Engineer: The target is hydroxyisourate hydrolase from Sporolactobacillus: MGALTTHILDLVNGRPAADVRVDLYEVNDARATFVCSRTTNKDGRMSEPLIHAGKLHSGTYELRFHIGDYFRESVSVKGAHPFLDIIPVRFNVASPLEDYHVPLLVSPYGYQVYRGS

The starting design is a 79-residue minibinder: SAEGPARIALSHIRALLRMPEHVDSQLASWMERRLEQILSQPGVSEESKREAREYLRRARRLKPEVAPREAAARRRRSQ

In silico complex, binder last:
């Protein structure tokens, strides 16, 4: 079915991370080309996939999660710039007929990313 | 030491248990494996292991078994 999706969970506040900007890039010859930008909803998900079913191609992709802006707005980090600003996640799609769900678990000083189901 | 990483993992798992409707089966399985690792880890305090056992009970309730409806339907079709 070949869709690309994500889900962001805030491990400090124990809730989904809403209103997080996520940019998607396609990587060719070590160059990143912008594909789209989405913002998470109240469930920490997107209203539509980053790549719709049938439009995913084999290759290298990079997600960029704007977590710094998120934590600054949630008042979890006071003052200037939070430690984590933009989290890049580069991954390979070898089987584009499969779905790729790439959730992010995040706190102000650390994160985990994995391929979900 | 193993206590520090265990405390961090427990803190994260506690946060996930506060939002169980957002924990998919893959994440629930990861939580179980991490908690089991903590329970078998030398150098983790008894207090932390006590927390890990409690969280493990809760995480297991999030992990789906083979669905009873699906299993029953499969048995009827094979008869």
């Amino acid at each position: 079915m070949g869709a690309l999706t994500t889900h962001i969970l805030d491990l400090v506040n124990g809730r989904p991370a809403a209103d997080v900007r996520v940019d998607l890039y396609e990587v060719n010859d070590a160059r990143a080309t912008f594909v789209c930008s989405r913002t998470t909803n109240k469930d920490g998900r997107m209203s539509e996939p980053l790549i719709h079913a049938g439009k995913l191609h084999s290759g290298t992709y990079e997600l960029r999660f704007h977590i710094g802006d998120y934590f600054r707005e949630s008042v979890s980090v006071k003052g200037a710039h939070p430690f984590l600003d933009i989290i890049p996640v580069r991954f390979n799609v070898a089987s584009p007929l499969e779905d790729y769900h790439v959730p992010l678990l995040v706190s102000p000083y650390g994160y985990q990313v994995y391929r979900g189901s | 030491s193993a206590e520090g990483p265990a405390r961090i993992a427990l803190s994260h798992i506690r946060a996930l248990l506060r939002m169980p409707e957002h924990v998919d089966s893959q994440l629930a399985s990861w939580m179980e494996r991490r908690l089991e690792q903590i329970l078998s880890q030398p150098g983790v305090s008894e207090e932390s292991k006590r927390e890990a056992r409690e969280y493990l009970r809760r995480a297991r309730r999030l992990k789906p078994e083979v669905a009873p409806r699906e299993a029953a339907a499969r048995r009827r079709r094979s008869q």

How does it sit?

Analyst: All structures and outcomes here are model predictions, plausible but not experimentally checked. The binder's first helix sets H12, A15 and L16 against target L11. The following loop lays M19 and H22 around target L9, and the second helix reaches target L105, Q112, Y114 and G116.

Engineer: Binder M19 touches target L9, G14 and R15; H22 touches target H7, L9, P16 and D43; L27 touches target L105 and Y114. Does M19->I + H22->G + L27->R weaken binding?

Analyst: Yes, predicted binding is far weaker, with no reliable pose. Losing a ring and putting charge against hydrophobic residues could both contribute.

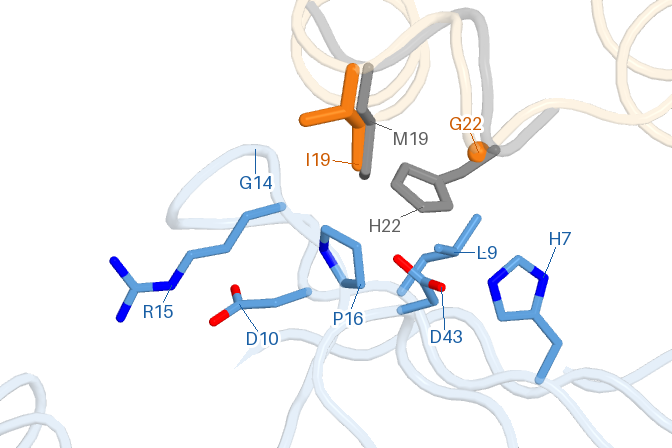
M19->I and H22->G overlaid on the earlier pose near target H7, L9, R15 and D43, with old side chains gray, new ones orange and target residues blue. These views use one predicted model apiece and draw its polar contacts as dashes; some don't hold up in repeat predictions, and the text doesn't count them.

Engineer: Binder R18 grazes target V12, N13 and G14, D24 grazes target H101, Y114 and S117, and W30 rests on target Q112. Does R18->K + D24->H + W30->V improve binding?

Analyst: No, predicted binding is much worse. The model finds no convincing placement, leaving the cause unclear.

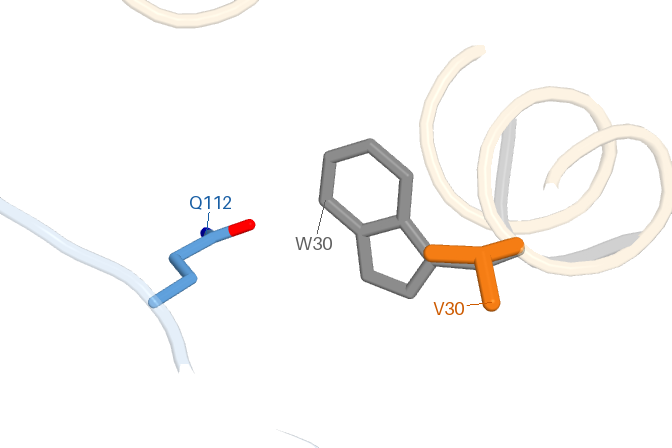
W30->V overlaid on the earlier pose beside target Q112.

Engineer: Binder Q26 lies against target Y114 and G116, next to L27. Is Q26->S + L27->F harmful or helpful?

Analyst: Harmful, in the prediction. Serine keeps only G116. Phenylalanine adds target H7, L9 and P103, while binder H22 loses H7 and L9, so the larger ring may displace it. Binder L16 and W30 gain target L105, and D24 forms a salt bridge with target R45, evidently without compensating.

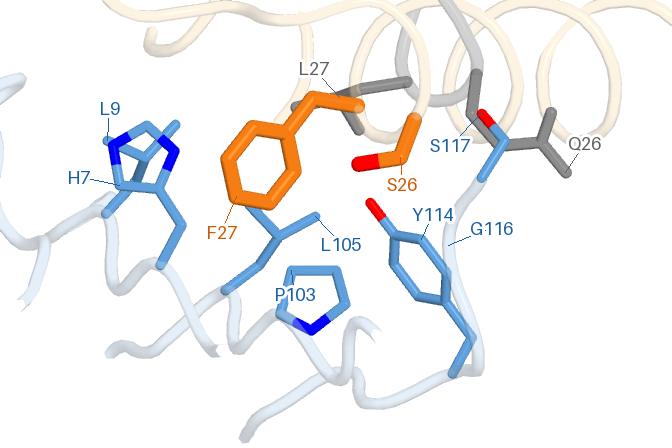
L27->F and Q26->S with target H7, L9, P103, L105, Y114 and G116.

Engineer: Binder H12 leans on target L11, and Q26 on target Y114 and G116. Is H12->N + Q26->V stronger, weaker or unchanged?

Analyst: Stronger, as modelled. Both keep their partners, while binder H22 gains a hydrogen bond to target H7 and D24 settles against Y114. Compact, nonpolar valine may suit the tyrosine ring, though neither mutation is isolated. This becomes the template, the best design so far.

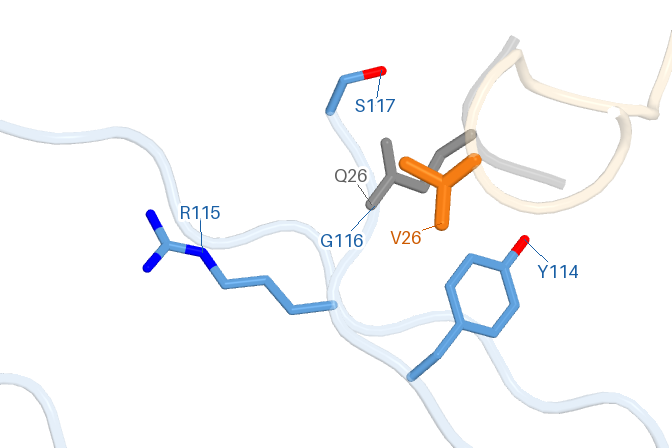
Q26->V with target Y114, R115, G116 and S117.

Engineer: Binder W30 now only brushes target Q112; E36 and A67 have no lasting contact. Where does W30->M + E36->Q + A67->L rank against the template?

Analyst: Above it in predicted binding, so all three carry forward. M30 reaches target Y114, although binder H22 loses its hydrogen bond to H7. Flexible methionine may fit the ring better, but Q36 and L67, still off the interface, could contribute indirectly.

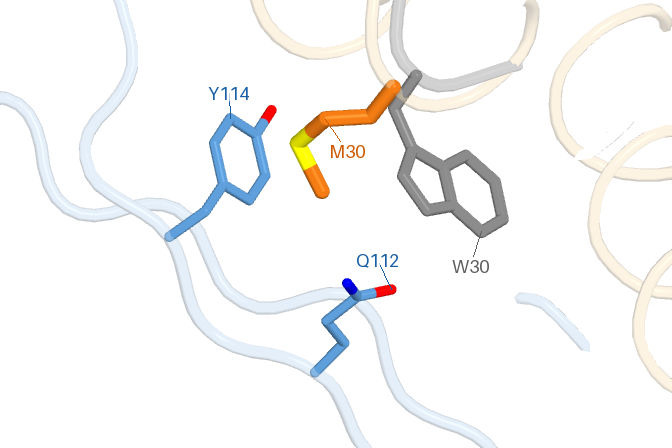
W30->M with target Q112 and Y114.

Engineer: Binder S40, E47 and R76 have no regular target partners. Does S40->A + E47->A + R76->E weaken binding?

Analyst: Not weaker, just about equivalent in the model. The replacements make no steady contact either, and the template stays.

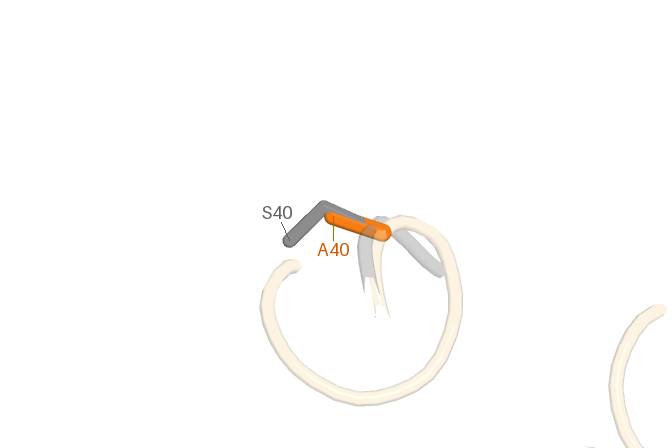
S40->A, with no target residue close enough to draw.

Engineer: Binder R75, like S40, is off the interface. Does S40->A + R75->G make it stick better?

Analyst: No, predicted binding stays roughly where it was. Neither engages the target, which probably explains it, and neither is kept.

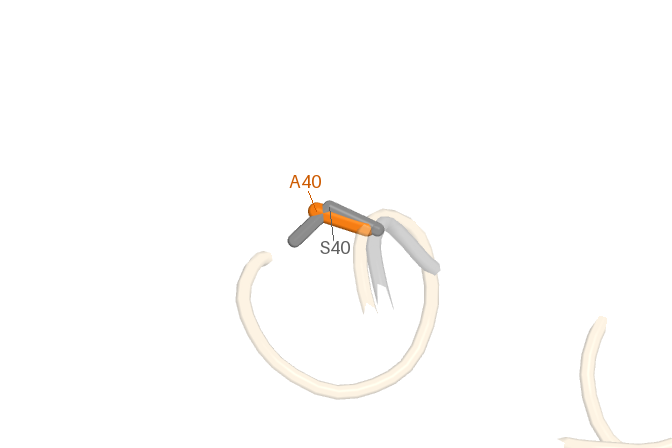
S40->A, with no target residue within drawing range.

Engineer: Binder P68 and R76, in the third helix, lack steady contacts. Is P68->E + R76->E harmful or helpful?

Analyst: Helpful, by prediction, making this the template. Neither glutamate holds the target, but binder E70 gains a hydrogen bond to target S117. Removing proline may regularize the helix and position E70. R76->E appeared in a neutral variant earlier, which points toward position 68 without proving it.

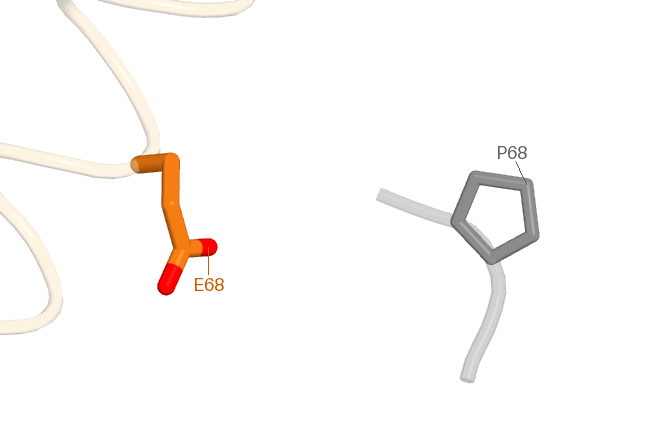
P68->E, with the old binder laid onto the new pose and no target residue close enough to draw.

Engineer: Binder H22 sits among target H7, L9, P16 and D43, and L27 against target L105 and Y114. Is H22->K + L27->K stronger, weaker or unchanged?

Analyst: Far weaker, as computed. K22 forms a salt bridge with D43 but loses P16; K27 keeps its partners and hydrogen-bonds to target Q112. Those bonds probably cannot repay the cost of stripping water from charges near hydrophobic surface.

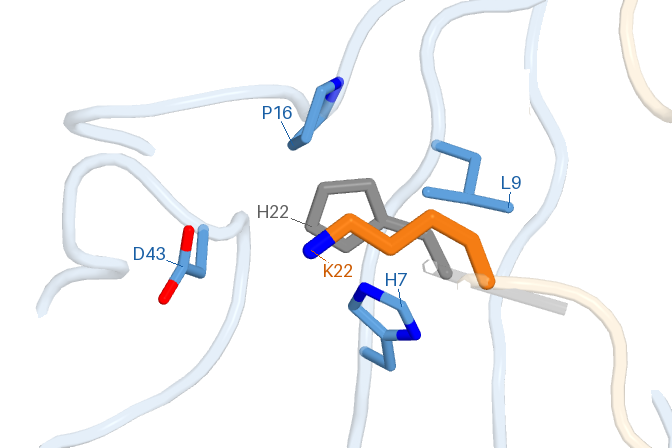
H22->K with target H7, L9, P16 and D43.

Engineer: Binder A15 meets target L11, D24 now hydrogen-bonds to and rests on target Y114, and V26 covers Y114 and G116. How does A15->M + D24->Y + V26->L rank?

Analyst: Far below the template in predicted binding, without a dependable pose. All three side chains grow, so crowding is plausible, and the aspartate is lost.

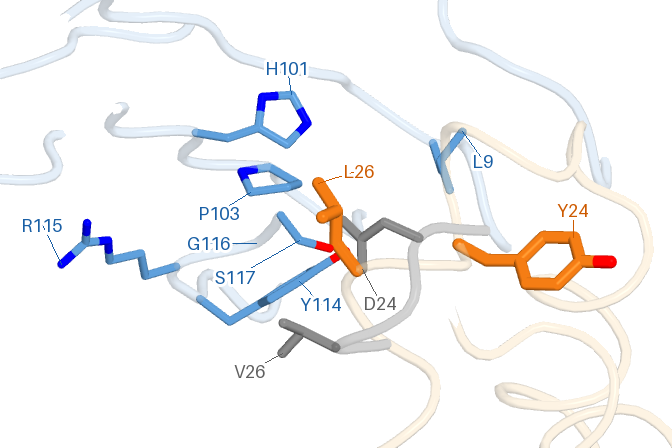
V26->L and D24->Y overlaid on the earlier pose near target H101, P103, Y114 and G116.

Engineer: Binder D24 hydrogen-bonds to target Y114, and E70 to target S117. Does D24->N + E70->L weaken binding?

Analyst: Yes, greatly, in the model. N24 bonds to the target's G116 backbone instead, L70 has no steady partner, and binder S25 also loses its hydrogen bond to S117. The polar network around the target's tail appears to unravel.

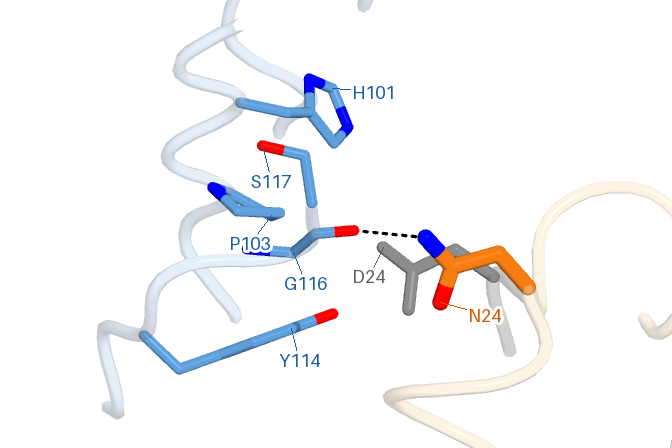
D24->N with target H101, P103, Y114, G116 and S117.

Engineer: Binder H22 contacts target H7, L9, P16 and D43, and V26 target Y114 and G116. Does H22->L + V26->Q improve binding?

Analyst: No, predicted binding is much worse. L22 loses D43, Q26 loses G116, and binder M19 slips off target L9. Leucine may poorly suit this partly polar site, but the return to glutamine could also contribute.

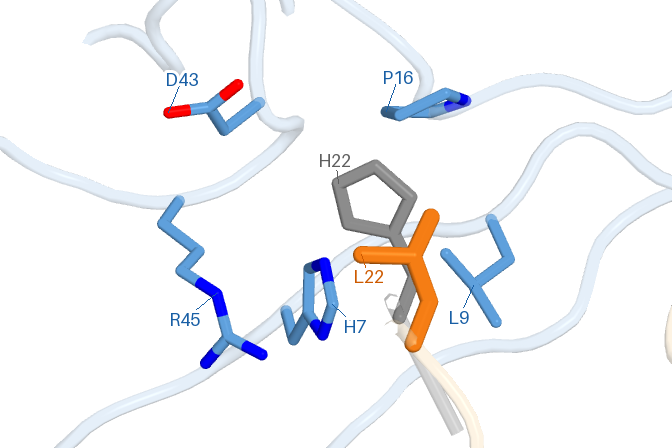
H22->L with target H7, L9, P16, D43 and R45.

Engineer: Binder L16 lies on target L11, and D24 bonds to target Y114. Is L16->I + D24->Y harmful or helpful?

Analyst: Very harmful, by prediction, with no trustworthy pose. Tyrosine at 24 again accompanies a large loss, perhaps through bulk, though isoleucine's branching near the backbone could also disturb the helix.

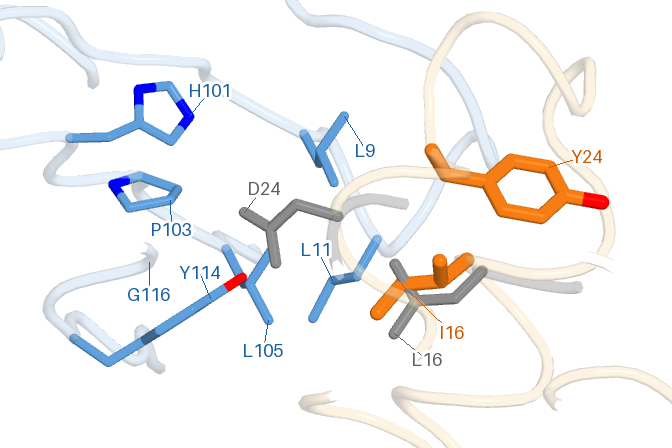
L16->I and D24->Y overlaid on the earlier pose near target L9, L11, H101 and Y114.

Engineer: Binder E21 and L39 make no persistent target contact. Is E21->D + L39->I stronger, weaker or unchanged?

Analyst: Essentially unchanged, as modelled. Both are conservative and remain off the interface. The template stays.

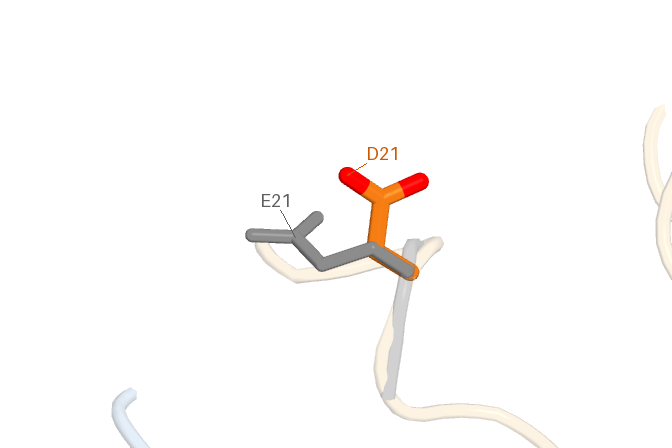
E21->D, with no target residue near enough to draw.

Engineer: Binder M19 spans target L9, G14 and R15, beside H22 on target H7, L9, P16 and D43. How does M19->W + H22->N rank?

Analyst: Far below the template in predicted binding. W19 keeps only G14, and N22 only H7 and L9. Tryptophan seems too bulky and asparagine too short, despite a new salt bridge between binder R77 and target D99.

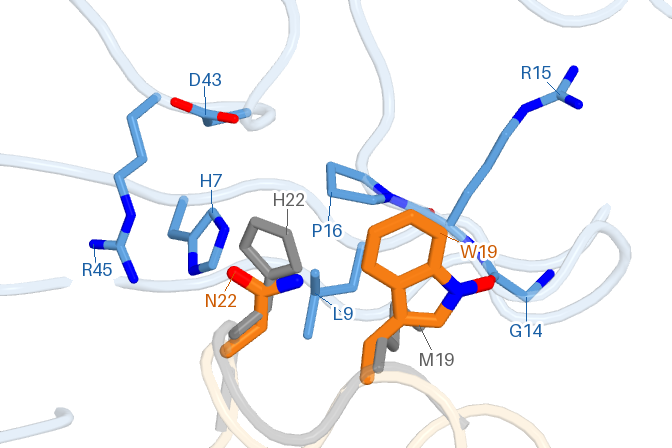
M19->W and H22->N with target H7, L9, G14, R15, P16 and D43.

Engineer: Binder L16 touches target L11, M19 touches target L9, G14 and R15, and E70 bonds to target S117. Does L16->N + M19->E + E70->P weaken binding?

Analyst: Yes, predicted binding is far weaker, and no clear pose emerges. Polar replacements probably spoil the hydrophobic contacts, while proline removes the bonding side chain and may kink the helix.

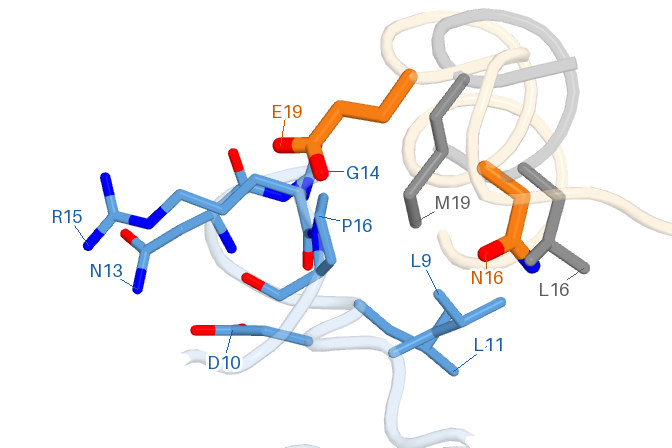
M19->E and L16->N overlaid on the earlier pose near target L9, L11, G14 and R15.

Engineer: Which design is best overall?

Analyst: The template carrying H12->N + Q26->V + W30->M + E36->Q + A67->L + P68->E + R76->E. Its predicted binding is far better than the start's, and its interface is confidently modelled.

Its sequence is: SAEGPARIALSNIRALLRMPEHVDSVLASMMERRLQQILSQPGVSEESKREAREYLRRARRLKPEVLEREAAARRERSQ

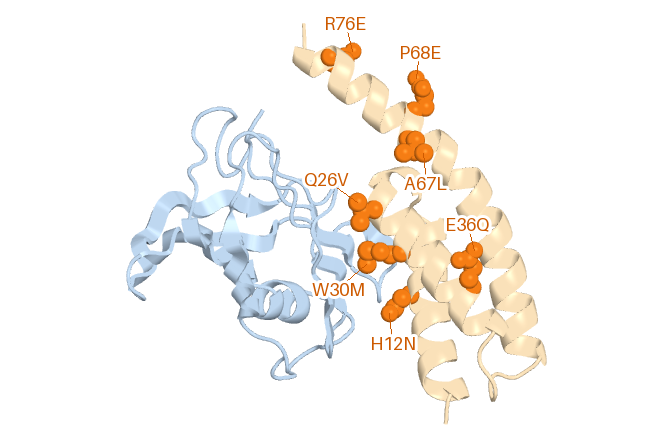
The final complex, with the target pale blue, the binder pale orange and side chains differing from the start as orange spheres.

Engineer: What does this target want from a binder?

Analyst: The predictions favor covering target L11 with binder N12, small A15 and hydrophobic L16. Around target L9, they favor flexible M19 and the polar ring of H22, which spans target H7, P16 and D43. Target Y114 suits moderately sized nonpolar side chains: binder V26, L27 and M30. Hydrogen bonds complete the site, from binder D24 to Y114 and from S25 and E70 to target S117, possibly helped by removing proline at 68.

They disfavor positive charge at binder 22 and 27, bulky rings at 19, 24 and 27, and giving up H22 or D24, even when new bonds form. Since mutations always came in groups, each single-position preference remains an inference.